Minibinder variants against bacteriophage lambda head decoration protein D

The target was bacteriophage lambda head decoration protein D, from Hyphomicrobiales.

Target sequence: MADRIAFRQPQTGNQGFARTMKTLGGPVAIVAADQVTGNTVQLLQVPKGFVLTGVYLALTDIDTNGTPTVAVTLGDAGNAARFVASSTIGQAGGSTTTLAATGLYYEFTADTNIALAFGTGSATAVDGTATCYLTGFMK

Starting minibinder sequence: QNIDPKDVSPEKIAKANQKNMGKLPKVFAEQGKPGGLPASDPAVAKVFAENERNLQPMLDALEKKREAQ

Backbone model:
């Protein structure tokens, strides 16, 4: 089981004026080696005090098998699916904006790494991109 | 924009956010980048600015209502 930190600088502290809507995140490279069942890739860090109102998660086609198996969640160390429930968007490429109920208006009580978790790894893994945006506001 | 306080909730903000963010796949496709674009890309930044601008009155109303409780 492996975990890779894919961001270079954490977004810590207050990222704007209080109660101003903000968007965090961006594209992150996902290599074939990441795509093993049980692996995680940390996509961004969200500062303490951020309150989550929405999510966007996209993957390129990272499993080119004729019968792809890759399934991912988006969460944190405490709950791997806190923000996005299990999704197969990496099997052909795609996106989701469906925020899990556990992530609705979630207030981060500490600077928190947001992880893409491979609940099921790829059958034929290829390099690609994960793009995650989180919208919300600083409390 | 005059938001009726009974029409604002965390669920409604998330739904409006979901609708606005749902525009991104078309933006990525039009740019030939189905996997995504950096936040600095002008077309992506425009979507985020619009989303933030559209949601701000709903957020203000909800947070004002929650503070009064």
């Amino acid at each position: 089981m492996a975990d890779r930190i894919a961001f270079r600088q954490p977004q810590t502290g207050n990222q704007g004026f209080a109660r101003t809507m903000k968007t965090l995140g961006g594209p992150v490279a996902i290599v074939a080696a990441d795509q093993v069942t049980g692996n995680t890739v940390q996509l961004l860090q969200v500062p303490k005090g951020f309150v989550l109102t929405g999510v966007y998660l996209a993957l390129t086609d990272i499993d080119t098998n004729g019968t792809p198996t890759v399934a991912v969640t988006l969460g944190d160390a405490g709950n791997a699916a806190r923000f996005v429930a299990s999704s197969t968007i990496g099997q052909a490429g795609g996106s989701t904006t469906t925020l899990a109920a556990t992530g609705l208006y979630y207030e981060f009580t500490a600077d928190t790494n947001i992880a893409l978790a491979f609940g099921t790894g790829s059958a034929t893994a290829v390099d690609g991109t994960a793009t995650c945006y989180l919208t919300g506001f600083m409390k | 924009q005059n938001i009726d306080p009974k029409d604002v909730s965390p669920e409604k903000i998330a739904k409006a956010n979901q609708k606005n963010m749902g525009k991104l796949p078309k933006v990525f496709a039009e740019q030939g980048k189905p996997g995504g674009l950096p936040a600095s890309d002008p077309a992506v930044a425009k979507v985020f600015a619009e989303n933030e601008r559209n949601l701000q009155p709903m957020l203000d109303a909800l947070e004002k209502k929650r503070e009064a409780q």

Every structure and outcome described here was predicted by computation, and none was measured in a lab.

G36R retained the predicted affinity of the starting design, which remained the current lead. In the binder's connecting loop, glycine had only grazed target T131, while arginine reached over to rest on target T129. The new contact brought no evident benefit.

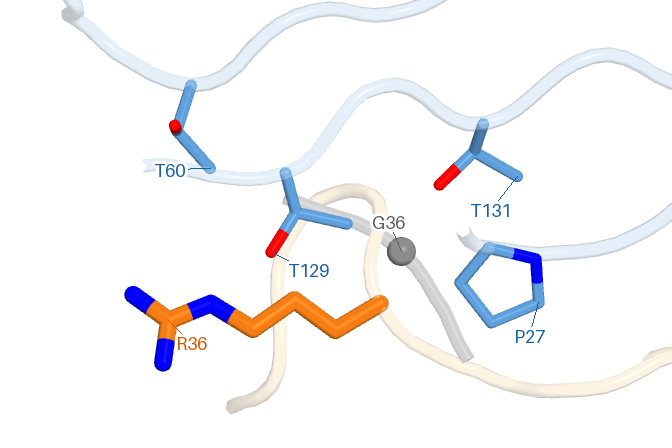
G36R near target P27, T60, T129 and T131, with the old side chain in gray, the new one in orange and target residues in blue. Dashes in these pictures mark polar contacts in a single prediction; some don't hold up in repeat predictions, and the text doesn't count them.

The thing to know about I13R was that it greatly weakened the predicted interaction. Isoleucine in the binder's first helix had packed against target T53, whereas the arginine variant could not be placed reliably on the target. A long, charged side chain probably suited this small packing site poorly.

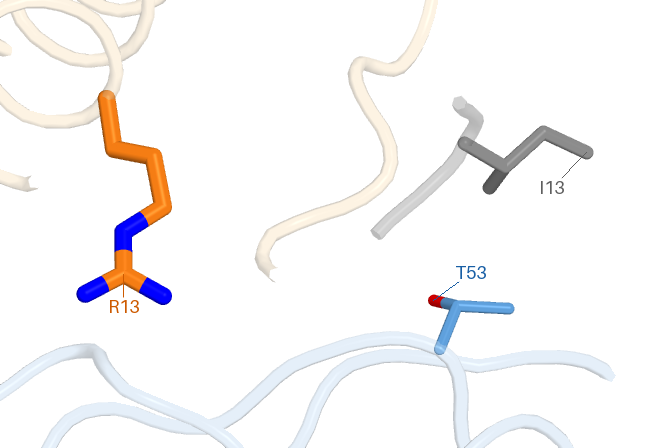
I13R beside target T53, with the variant laid onto the earlier design's pose.

With D60N, the binder was predicted to be on par with the current lead. Aspartate and asparagine at this second-helix position both just brushed target R19, so the negative charge seemed to contribute little.

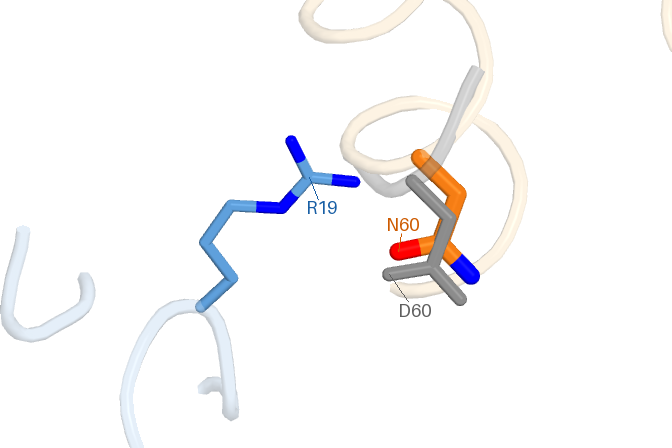
D60N beside target R19.

Next came V47F, which worsened modelled binding. Neither side chain at this second-helix position held a steady contact with the target. Contacts shifted along the first helix, where binder N17 gained hydrogen bonding to target T53 and binder Q18 lost its bond to target T97, but these distant changes did not clearly explain the result.

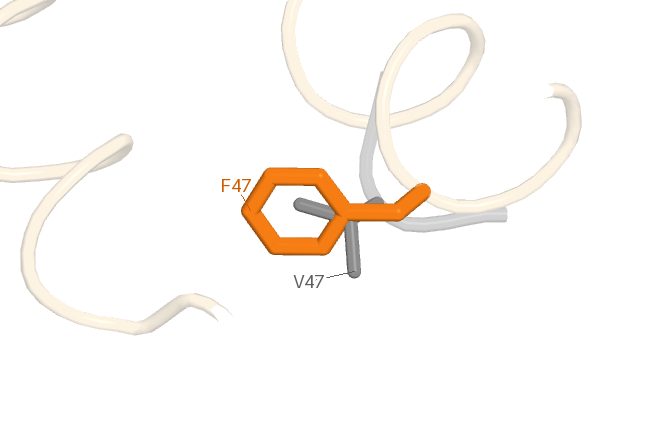
V47F, with no target residue close enough to be drawn.

E67D kept predicted affinity level with the current lead. Near the end of the second helix, the shorter aspartate preserved the salt bridge to target R19, and binder E63 also paired with that arginine. Either acidic side chain appeared to serve.

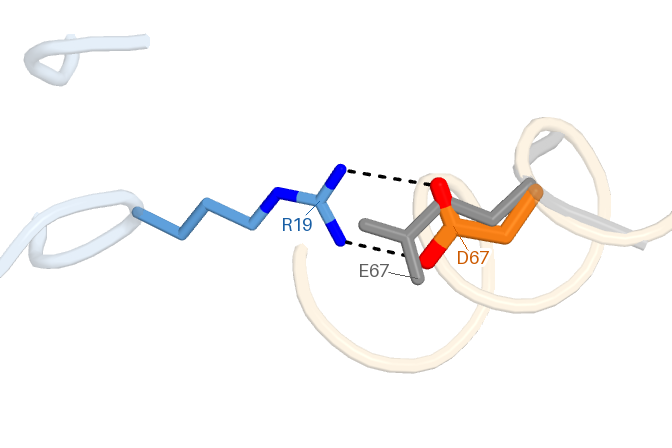
E67D beside target R19.

The main point about I13Y was that it weakened the modelled interaction. Tyrosine kept the packing on target T53 and extended to target M21, but binder E52 lost its hydrogen bonding to target T23. The bulky ring may have gained its reach by nudging the second helix out of place.

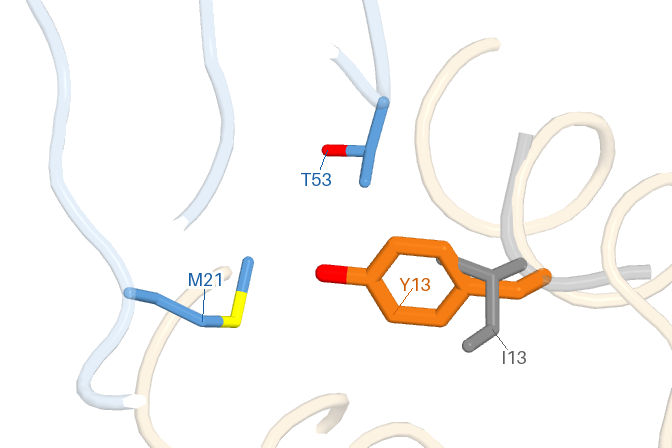
I13Y with target M21 and T53.

With I13T, the binder was predicted to be looser than the current lead. The smaller, more polar threonine gave up the packing on target T53 and found no steady replacement. Together with the arginine and tyrosine variants, this suggested that the site preferred a medium-sized aliphatic side chain.

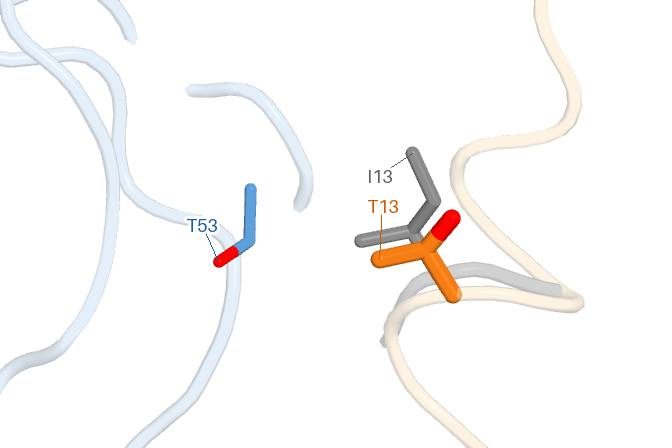
I13T beside target T53.

S9T followed, and it left computed binding about the same. The position lay in the loop just ahead of the binder's first helix, where neither serine nor threonine engaged the target steadily, so the added methyl group presumably had little to act on.

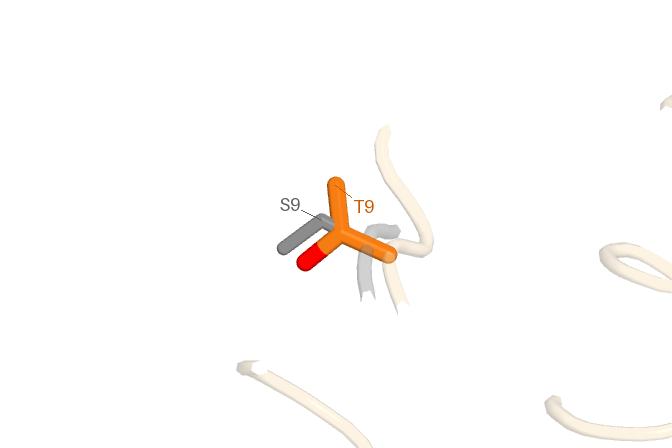
S9T, with no target residue near enough to show.

L62V retained the predicted affinity of the current lead. Leucine in the second helix had rested on target Y105, which the shorter valine scarcely reached. Close packing from this position therefore looked dispensable.

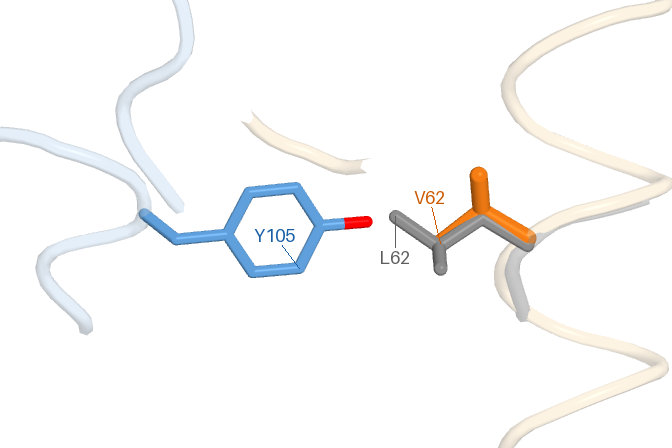
L62V beside target Y105.

What mattered about P10W was that it weakened the predicted interaction. At the start of the first helix, tryptophan kept proline's contacts with target L104 and Y105 and added target T53 and F137. Despite some gains elsewhere, binder Q18 lost its hydrogen bond to target T98, and binder P25 and L62 came away from target Y56 and Y105, respectively. Making room for the large ring probably disturbed the wider fit.

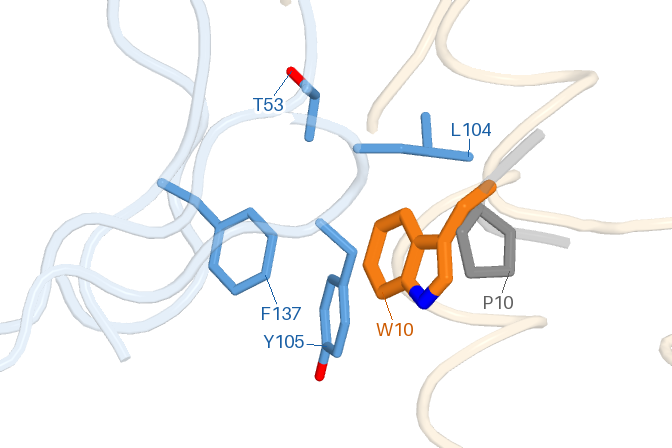
P10W among target T53, L104, Y105 and F137.

With A14Q, the binder was predicted to be tighter, and this variant became the current lead. Alanine in the first helix had made only glancing contact with target T53 and L104. Glutamine packed against target L99 and L104 and hydrogen-bonded to the backbone of target T97. Its length likely let it lie along the leucines while its amide reached an available backbone group.

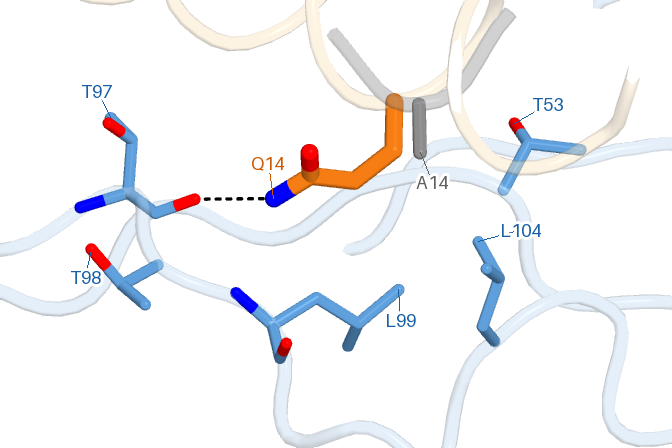
A14Q among target T53, T97, T98, L99 and L104.

Then came L59V, which improved modelled binding and joined A14Q in the current lead. In the second helix, valine kept leucine's packing on target M21 and F137 but dropped the contact with target R19. Binder Q14 also gained a hydrogen bond to the backbone of target L99. The smaller side chain may have let the helices settle more comfortably, although the local contacts alone did not explain the gain.

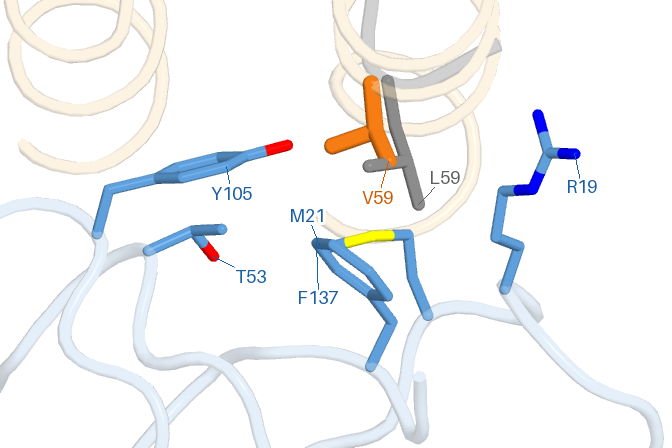
L59V among target R19, M21, T53, Y105 and F137.

V44M held predicted affinity at about that of the current lead and was not carried forward. Valine in the second helix had lightly touched target Y133, while methionine made no lasting target contact. Binder A39 picked up packing on target T23 and L24, without a net benefit.

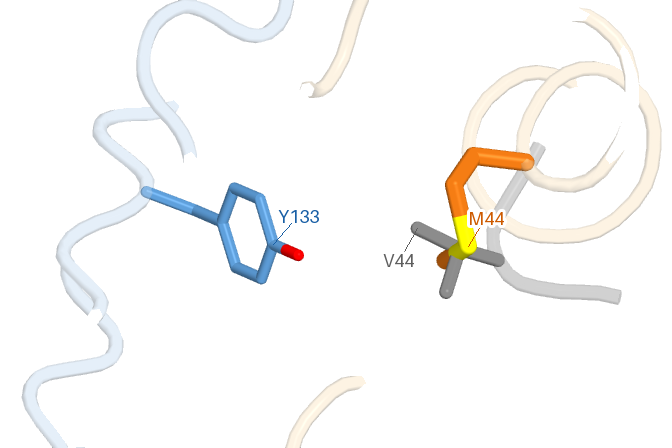
V44M beside target Y133.

The thing to know about Q14I was that it sharply weakened the computed interaction. Isoleucine packed on target T53 and L104, but lost both the packing and the backbone hydrogen bond at target L99. Binder P10 and E11 also came off target L104, and P10 off target Y105. A branched side chain with no amide apparently could not hold this end of the first helix in position.

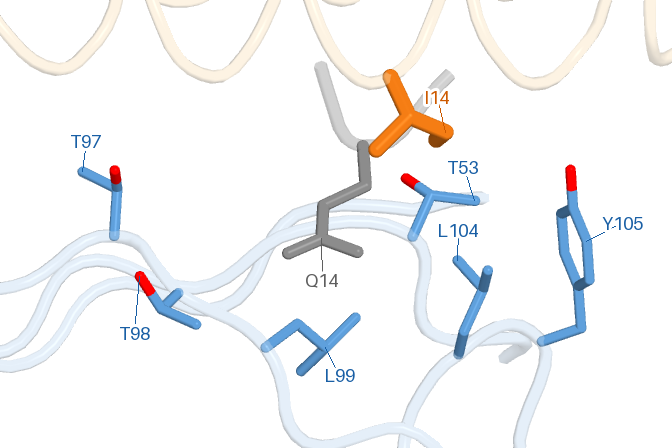
Q14I among target T53, T97, T98, L99, L104 and Y105.

With F48W, the binder was predicted to be looser than the current lead. Tryptophan in the second helix lay against target T23 and Y133, just as phenylalanine had. The unchanged contacts offered no explanation, though the larger ring may have crowded the site.

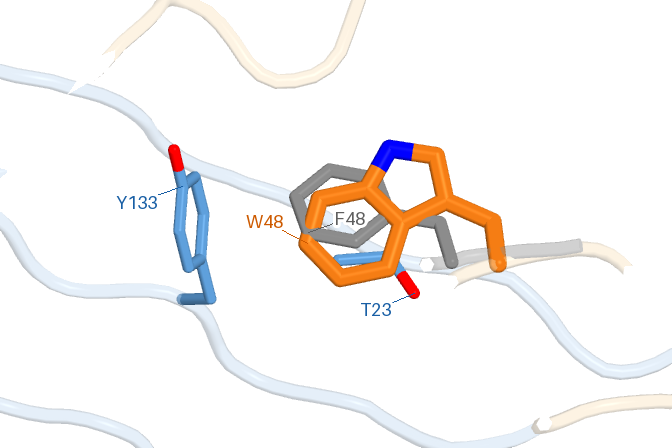
F48W with target T23 and Y133.

F48I followed, which improved predicted binding and was carried into the current lead. Isoleucine also packed on target T23 and Y133. Binder Q14 switched its hydrogen bond from the backbone of target L99 to that of T97, binder Q18 bonded to target T97, and binder F28 reached target T131, while binder N17 lost its bond to target T135. Set beside tryptophan, this suggested that less bulk at position 48 allowed better seating overall.

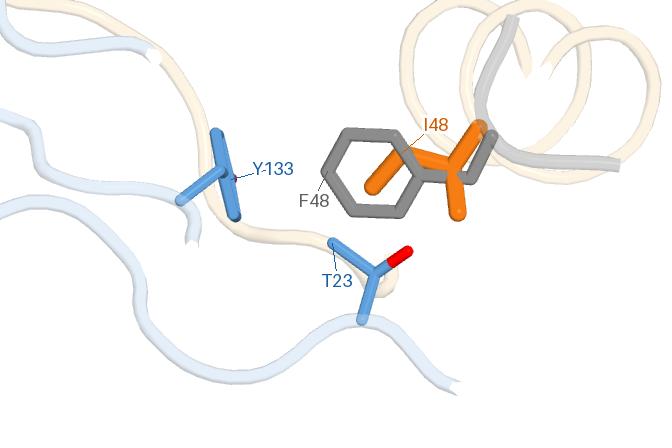
F48I with target T23 and Y133.

V44F greatly diminished predicted affinity relative to the current lead, in which valine now packed on target Y133. Phenylalanine held no steady target contact. In the neighboring loop, binder P38 left target P27, and the backbone of binder A39 lost its hydrogen bond to target Y133. Since flexible methionine had been tolerated in an earlier lead, the rigid ring may have displaced the loop.

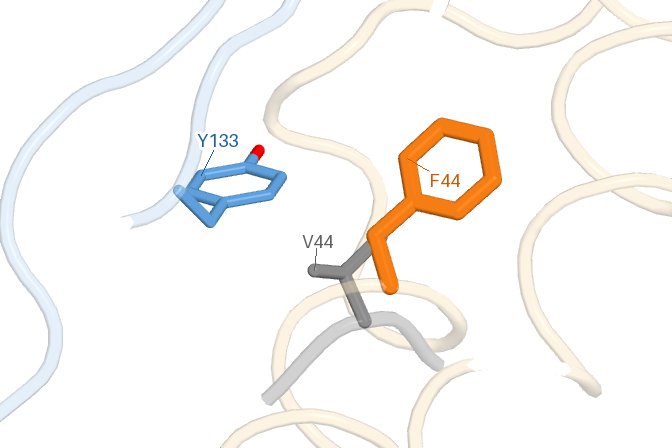
V44F beside target Y133.

The best design overall carried A14Q, F48I and L59V. It was predicted to bind far better than the starting design, and its interface was modelled with confidence.

Final minibinder sequence: QNIDPKDVSPEKIQKANQKNMGKLPKVFAEQGKPGGLPASDPAVAKVIAENERNLQPMVDALEKKREAQ

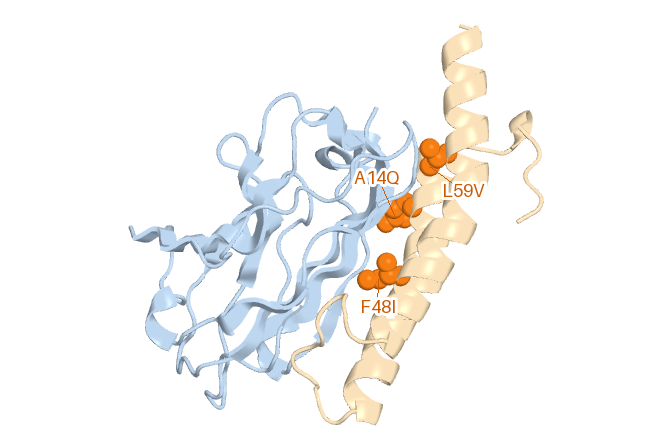
The whole final complex, with the target in pale blue, the binder in pale orange and the side chains that differ from the start as orange spheres.

Taken together, the predictions favored a binder that engaged this target with both helices and the loop between them. On the first helix they favored compact P10 against target L104 and Y105, aliphatic I13 on target T53, and a glutamine at position 14 that could both pack on target L99 and L104 and bond to the nearby backbone. Binder N17 and Q18 added hydrogen bonds, and binder M21, L24, P25 and F28 gathered around target Y56. The loop bonded through its backbone to target T131 and Y133. These supporting residues were never edited, so their individual worth remained untested.

On the second helix, the predictions favored modest, branched hydrophobic side chains: V44 on target Y133, I48 on target T23 and Y133, and V59 on target M21 and F137. Around them, the unedited binder residues E52, Q56 and E63 hydrogen-bonded to target T23, the backbone of target R19 and M21, and target Y105, respectively. Either acid at binder position 67 paired with target R19, and the edits tried at binder positions 9, 36, 60 and 62 made little difference.

The predictions disfavored added aromatic bulk at binder positions 10, 13, 44, 47 and 48, even where it touched more of the target. They also disfavored arginine or threonine at position 13 and isoleucine in place of glutamine at position 14. What this target appeared to reward was closely fitting hydrophobic side chains, together with polar groups long enough to reach its backbone.